A nanobody against ferrous iron transport protein A

Ferrous iron transport protein A is a small bacterial protein associated with the uptake of ferrous iron. The site considered here combined a short helix and the loop following it, neighbouring strands, a separate loop from the middle of the chain, and the C-terminal tail.

The target sequence, possibly one domain of the protein, was: MNTPATVSLDQLPAGAKAVVRQLRGGRELVNRLAAMGLTEGARLAVLQNTGRGPMLVSVRDTRIALGRGEAIKILVEAVAA

The starting nanobody was: EVQLVESGGGLVQAGGSLRLSCAASGRTSGISTMGWFRQAPGKERTFVARIRWDSGSTYYADSVKGRFTISRDNAKNTVYLQMNSLKPEDTAIYYCAALVLLPSGDVRLYWGQGTQVTVSS

Predicted structure:
């Protein structure tokens, strides 16, 4: 079974919590996300994600708005069934 | 616990169409996203399409854009994949997946057993 254990952050609804596992993107994007605390191992909570427009997450009590293009490049851990 | 049951697979000639269904049962109230992955012989399972349960927003792998359409029926807890203009390269086991928000705040990924699609040239 080659089932991945990660999903993109844009899929997570409000109320979800997760751990960042991988950032997919170029150096500039990865550096900007890291400066905001979105690095491998970071814990986040999803505050708002309607599926359209930016989503809002909390990282160490800091609220961060993420566009759809950024959110899809952030891979987070899903609990295996 | 969520259970996913796929149906609609089969053998079809290139250029043909198939419609896959995946019915979710059990504790379905937390479903946030449902979708499809596929696994060709000797290859890793790869993403095909997903649909967000609340908004209906869809996302497709580049290899299927314009040929496949994902849709949902929230009342039946069912997701569909309409596959048109099928190619031999689409031959694979197609797996339904559901991302479910748990009361704890964790998200859990559930899989079906898969349905075989074979496209002959």
């Amino acid at each position: 079974m080659n089932t991945p254990a990660t999903v993109s952050l844009d899929q997570l609804p409000a109320g979800a919590k997760a751990v960042v596992r991988q950032l997919r993107g170029g150096r500039e994007l990865v550096n900007r996300l890291a400066a905001m605390g979105l690095t491998e191992g970071a814990r986040l909570a999803v505050l708002q994600n309607t599926g359209r427009g930016p989503m809002l997450v909390s990282v160490r009590d800091t609220r961060i708005a993420l566009g759809r293009g950024e959110a899809i490049k952030i891979l987070v851990e899903a609990v295996a069934a | 616990e969520v259970q996913l049951v796929e149906s609609g697979g089969g053998l079809v000639q290139a250029g043909g169409s198939l419609r896959l269904s995946c019915a979710a049962s059990g504790r379905t109230s937390g479903i946030s996203t449902m979708g499809w992955f596929r696994q060709a012989p000797g290859k890793e399972r790869t993403f095909v399409a997903r649909i967000r349960w609340d908004s209906g927003s869809t996302y497709y792998a580049d290899s299927v854009k314009g040929r496949f359409t994902i849709s949902r029926d929230n009342a039946k807890n069912t997701v569909y994949l309409q596959m048109n203009s099928l190619k031999p390269e689409d031959t694979a086991i197609y797996y339904c997946a559901a991302l479910v928000l748990l009361p704890s705040g964790d998200v859990r990924l559930y899989w079906g057993q898969g349905t075989q699609v074979t496209v002959s040239s």

Nothing was measured in the laboratory; all structures and effects on binding were computed predictions. Residues are numbered sequentially along each chain, without an antibody numbering scheme.

In the starting model, the nanobody's CDR3 covered target V7, L12, P13 and A16 and made backbone hydrogen bonds with target K17 and V79. CDR2 reached target D10 and the loop from N49 to R52, while CDR1 met target P13. Each design made one substitution in the best design so far, initially this starting nanobody.

The first design, S32L in CDR1, was predicted to destabilize the complex greatly. The serine had rested against target P13, whereas the leucine variant could not be placed reliably on the target. A proline ring yields little, and there may have been too little room beside it for leucine.

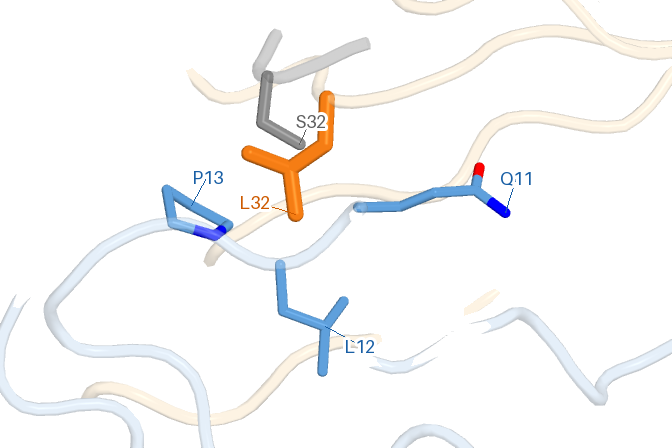
S32L is shown with target Q11, L12 and P13, with the old side chain gray, the new one orange and the target's residues blue. These views use one predicted model apiece and draw its polar contacts as dashes; the description keeps to bonds found in a majority of the models.

L99I, in CDR3, was expected to be a much weaker binder. The leucine had lain against target V7 and Q11, and no dependable arrangement emerged with isoleucine. The two side chains match in size and greasiness, so the result suggested a need for a particular shape: isoleucine branches closer to the backbone.

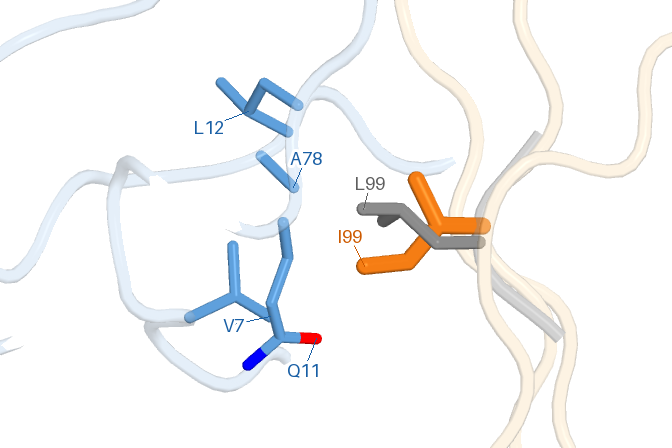
L99I is shown with target V7, Q11, L12 and A78.

S32H was predicted to be strongly deleterious. Where serine had met target P13, histidine introduced a rigid, polar ring, and the binding geometry became uncertain. Histidine and leucine differ in chemistry but are both much larger than serine, which pointed to bulk as their shared difficulty.

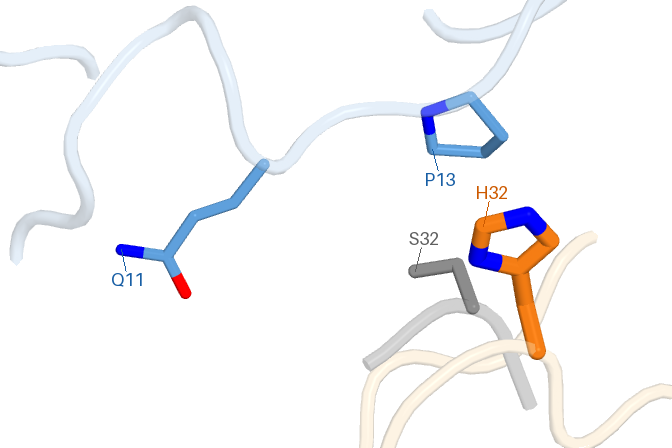
S32H is shown beside target Q11 and P13.

At the next CDR1 position, T33L was expected to hurt considerably. Threonine had only grazed target Q11, so there was little direct contact to lose. The variant's contacts could not be established, although the longer leucine may have crowded the target or the nanobody's own loops.

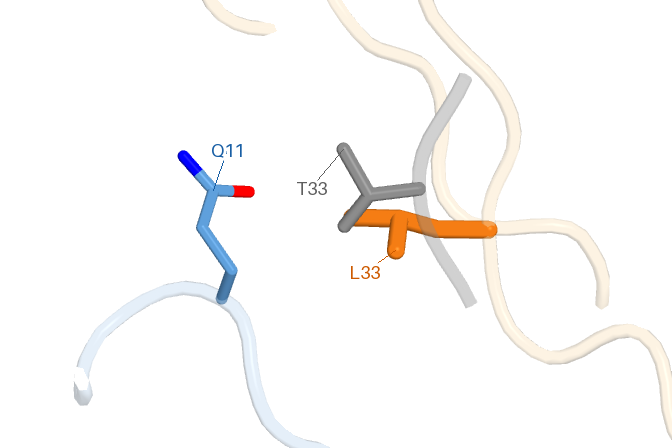
T33L is shown next to target Q11.

The CDR3 substitution L109W was predicted to weaken binding sharply. Leucine had made a nonpolar contact with target V7, and the tryptophan variant had no well-defined position on the target. Tryptophan is also hydrophobic, but its broad, flat ring perhaps could not fit the same space.

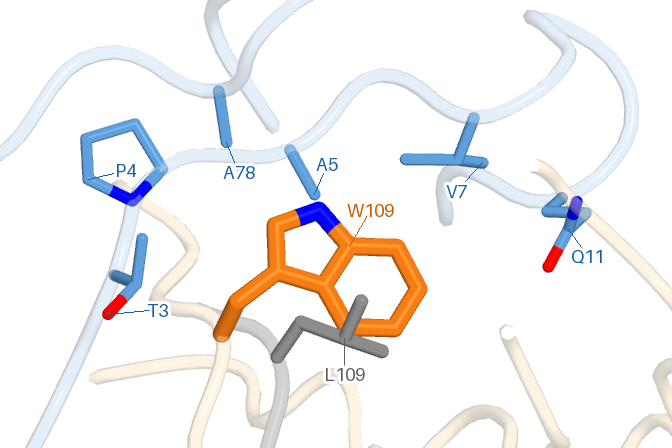
L109W is shown with target residues including A5, V7, Q11 and A78.

With L99F, the complex was predicted to be far less stable. Leucine's fit against target V7 and Q11 gave way to an unresolved interface. Phenylalanine, like isoleucine, kept the position nonpolar, which suggested that hydrophobicity alone was insufficient there.

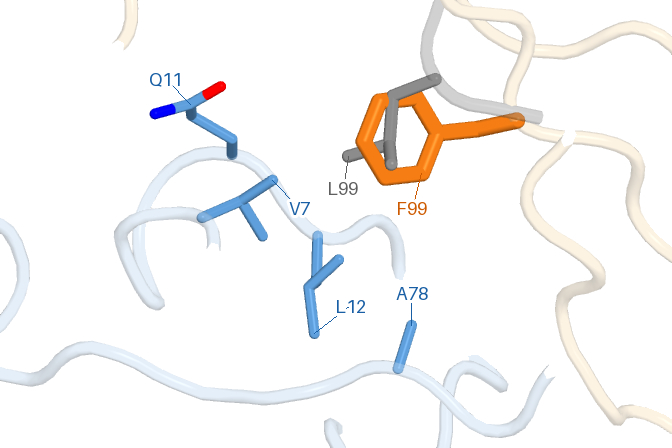
L99F is shown among target V7, Q11, L12 and A78.

R52D, in the nanobody's CDR2, was expected to be a far weaker binder. The arginine had hydrogen-bonded to the backbone of target N49 and leaned on N49 and G51. No trustworthy model of the variant complex emerged. Aspartate is short, oppositely charged and unable to donate a side-chain hydrogen bond, so it probably could not hold this loop.

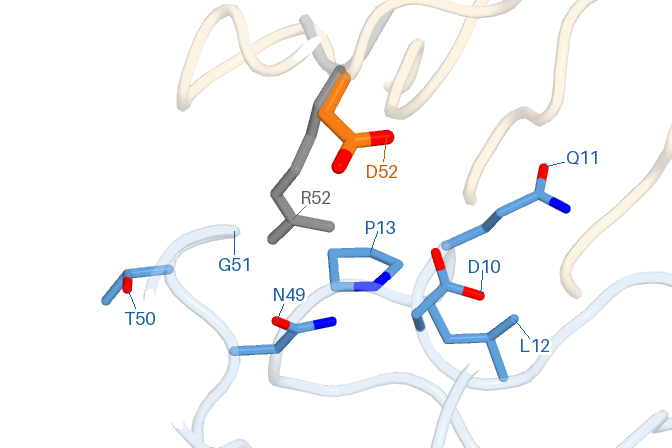
Nanobody R52D is laid onto the earlier design's pose, near target D10, Q11, N49, T50 and G51.

R108W was predicted to destabilize the complex severely. This CDR3 arginine had stretched along target V79, A80 and A81, while the tryptophan variant's placement was uncertain. Arginine's flexible hydrocarbon stem can follow a run of small nonpolar residues, something a stiff ring may have been unable to do.

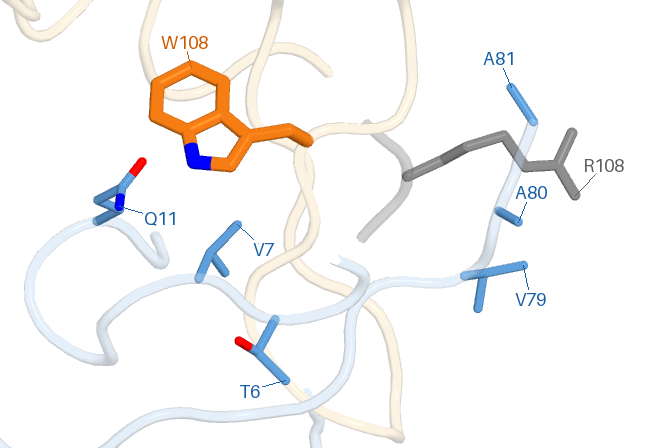
R108W is overlaid on the earlier design's pose, with target residues including V79, A80 and A81.

G105D was also predicted to be highly deleterious. The glycine had joined CDR3 to target K17 through a hydrogen bond between backbones. Aspartate near a lysine might seem to offer a salt bridge, but no reliable bound arrangement was found. Glycine permits backbone angles that other residues resist, and the loop may have needed that freedom.

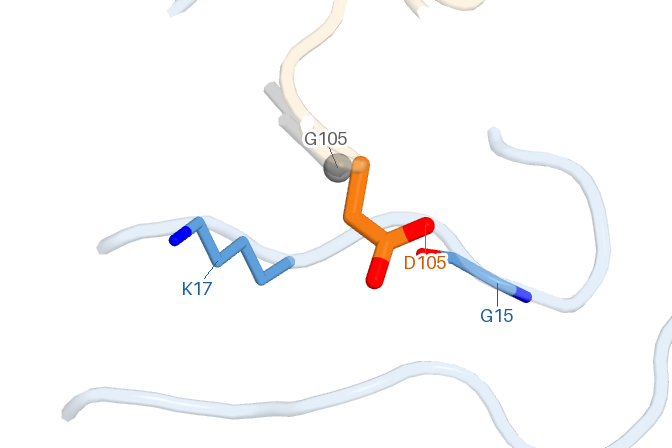
G105D is overlaid on the earlier design's pose, beside target G15 and K17.

S57V, in CDR2, was predicted to strengthen binding. Serine had only skimmed target G51 and R52, whereas valine settled against the target's R52. Its methyl groups plausibly offered a better surface for the hydrocarbon portion of that arginine, since even a charged residue can accept a nonpolar neighbour. This became the best design so far, and S57V was carried forward.

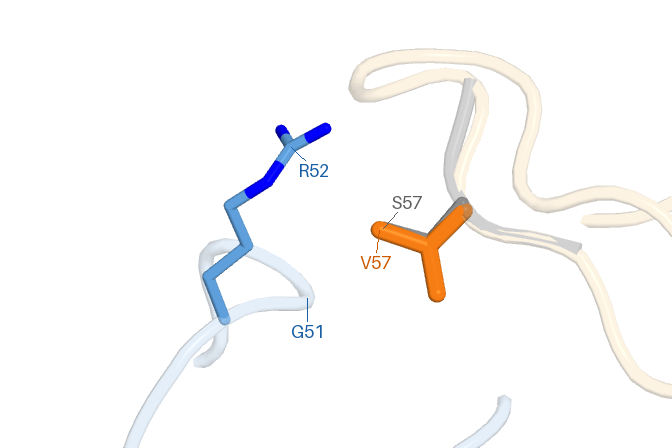
S57V is shown with target G51 and R52.

On that background, L99S was expected to hurt badly. Leucine had still covered target V7 and Q11, and with serine the interface could not be defined. A small polar side chain would probably leave the target valine partly bare, so shrinking this residue appeared no more useful than reshaping it.

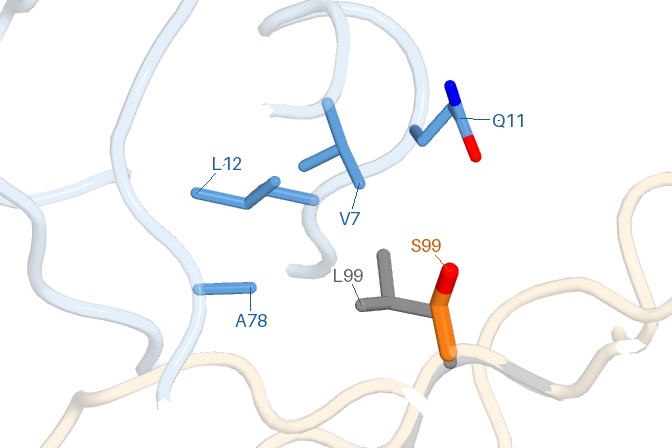
L99S is laid onto the earlier design's pose, with target V7, Q11, L12 and A78.

L101V was predicted to weaken binding greatly. In the best design so far, this CDR3 leucine spanned target P13, G15 and A16, and the shorter valine kept P13 and A16 but missed G15. Farther along the loop, nanobody V107 lost target A78, and nanobody R108 lost target A80 and A81. Leucine's reach therefore seemed to help seat the rest of CDR3 against the target's tail.

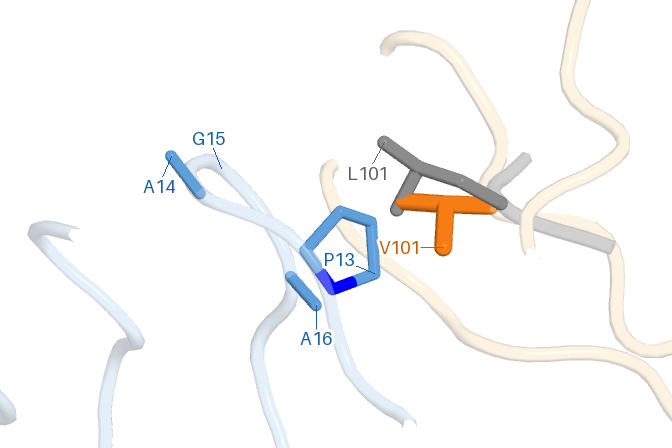
L101V is shown with target P13, A14, G15 and A16.

The L99D design was expected to be a much weaker binder. Leucine's contacts with target V7 and Q11 had no dependable counterpart in the variant. Aspartate branches at the same point as leucine, but it is charged, and stripping water from it beside a valine would probably be costly.

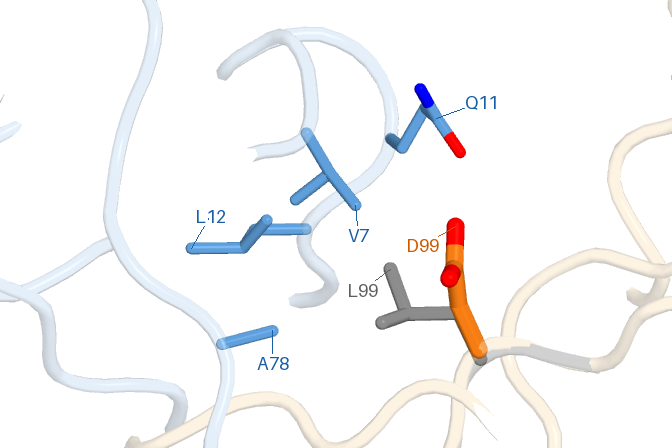
L99D is overlaid on the earlier design's pose, among target V7, Q11, L12 and A78.

R50Y, in CDR2, was predicted to destabilize the complex markedly. Arginine had formed a salt bridge with target D10 and a hydrogen bond to S8 while lying against Q11. Tyrosine kept the Q11 contact and hydrogen-bonded to D10, but gave up the charge pairing and the S8 bond. Elsewhere, nanobody V107 exchanged target A78 for A16, and nanobody R108 lost target A80 and A81. A neutral hydrogen bond appeared a poor replacement for the salt bridge, though the changes along CDR3 may also have contributed.

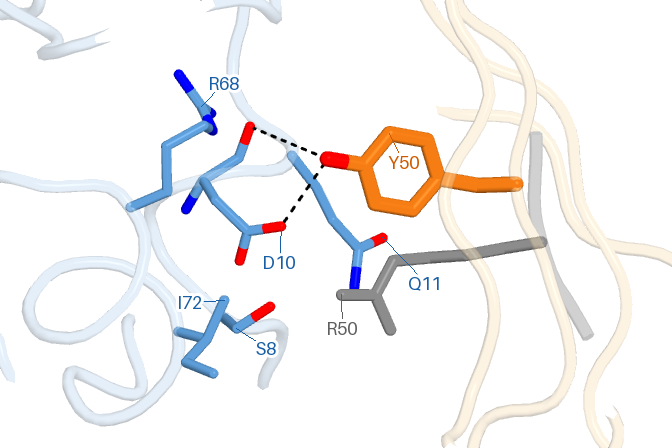
R50Y is shown with target S8, D10, Q11, R68 and I72.

T33V was predicted to be beneficial. Threonine had made only glancing contact with target Q11, and valine rested properly against it. Valine replaces a hydroxyl with a methyl at nearly the same size, so it probably added nonpolar contact without the extra length of leucine. Nanobody R50 lost its hydrogen bond to target S8, which suggested that this bond was dispensable. T33V joined S57V in the best design so far.

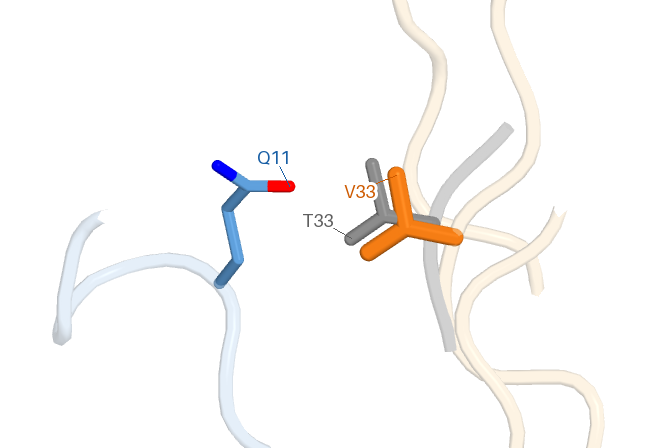
T33V is shown next to target Q11.

L99F, repeated with both valines present, was again expected to hurt greatly. Leucine had retained its contacts with target V7 and Q11, and the phenylalanine variant once more lacked a settled position. The altered neighbourhood of target Q11 had apparently made the ring no easier to accommodate.

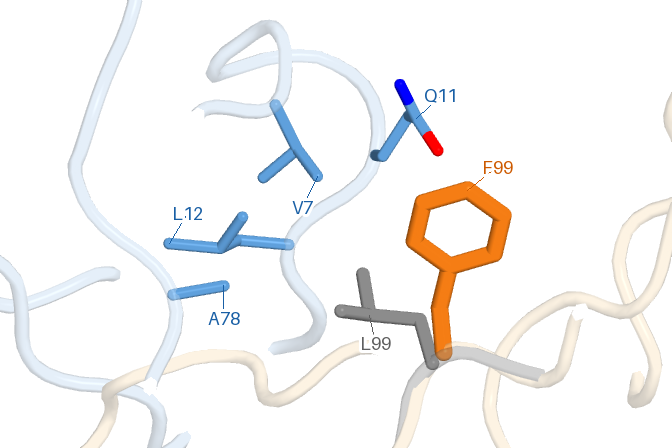
L99F is laid onto the earlier design's pose, near target V7, Q11, L12 and A78.

D106G, in CDR3, was predicted to be severely deleterious. In the best design so far the aspartate merely brushed target K17 and V79, yet without it the nanobody could not be placed with any certainty. Those light contacts did not explain the result. One possibility was that another glycine beside nanobody G105 left the loop too flexible.

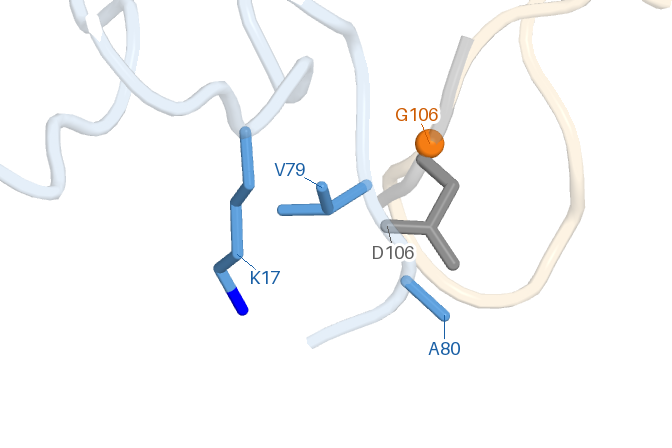
D106G is shown with target K17, V79 and A80.

R52E in the nanobody was predicted to weaken binding substantially. By this stage the arginine hydrogen-bonded to the backbones of target D10 and N49 and touched G51, but it also sat near the positive charge of target R68. Glutamate might have relieved that repulsion, yet it gave no credible bound geometry. As with aspartate, the likely cost was the loss of hydrogen-bond donors for the target's backbone carbonyls.

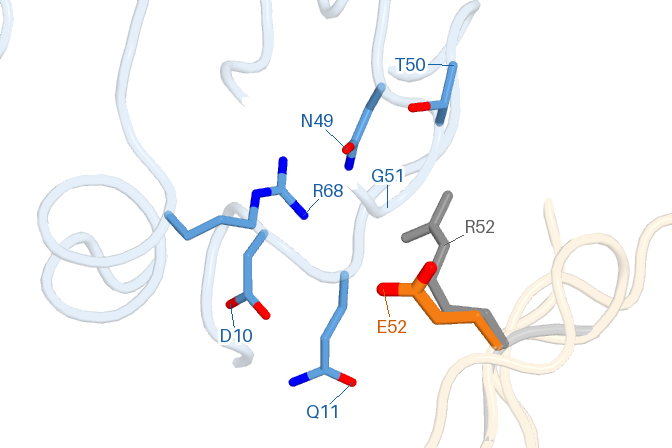
Nanobody R52E is overlaid on the earlier design's pose, with target D10, Q11, N49, G51 and R68.

S32A was predicted to stabilize the complex. Alanine kept serine's contact with target P13, and nanobody R52 gained a hydrogen bond to the backbone of target Q11. Unlike leucine or histidine, alanine added no bulk, and its methyl may have suited the proline ring while letting the neighbouring loop settle closer. The substitution was kept.

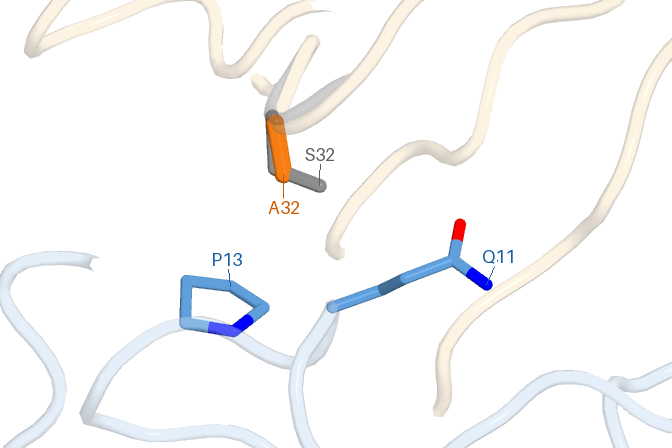
S32A is shown beside target Q11 and P13.

The best design overall combined S32A, T33V and S57V, and was expected to be a much stronger binder than the starting nanobody. Its sequence was: EVQLVESGGGLVQAGGSLRLSCAASGRTSGIAVMGWFRQAPGKERTFVARIRWDSGVTYYADSVKGRFTISRDNAKNTVYLQMNSLKPEDTAIYYCAALVLLPSGDVRLYWGQGTQVTVSS

Its interface was modelled with confidence. Alongside the main CDR contacts already described, nanobody Y59 lay against target I72 and the framework residue W111 met target M1, although neither position was varied.

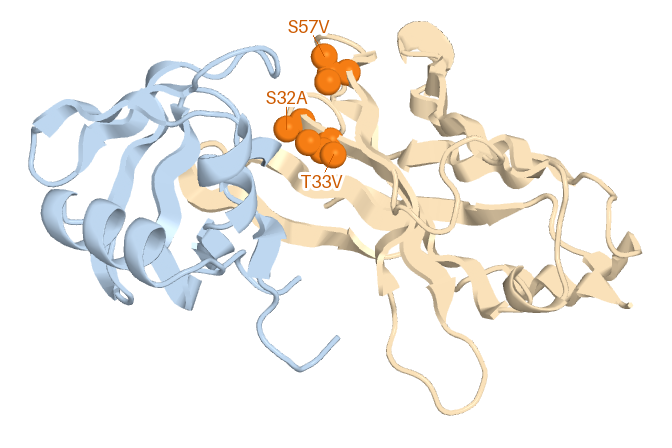
The whole final complex is shown with the target pale blue, the nanobody pale orange and the side chains that differ from the start as orange spheres.

For this target, the predictions favored a CDR3 with L99 against target V7 and Q11, L101 across target P13 to A16, and R108 along the target's tail. They also favored keeping nanobody G105, D106 and L109, in a loop that paired its backbone with target K17 and V79. In CDR2 they favored arginine both at position 50, for the salt bridge to target D10, and at position 52, for hydrogen bonds to the target's backbone.

Around these anchors, the predicted gains came from exchanging small hydroxyl-bearing residues for compact nonpolar ones: alanine at 32 against target P13, valine at 33 against target Q11, and valine at 57 against target R52. The predictions argued against bulky side chains at nanobody positions 32 and 33, tryptophan at 108 or 109, tyrosine at 50, acidic residues at 52 or 105, glycine at 106, a shorter side chain at 101, and every replacement tried for L99.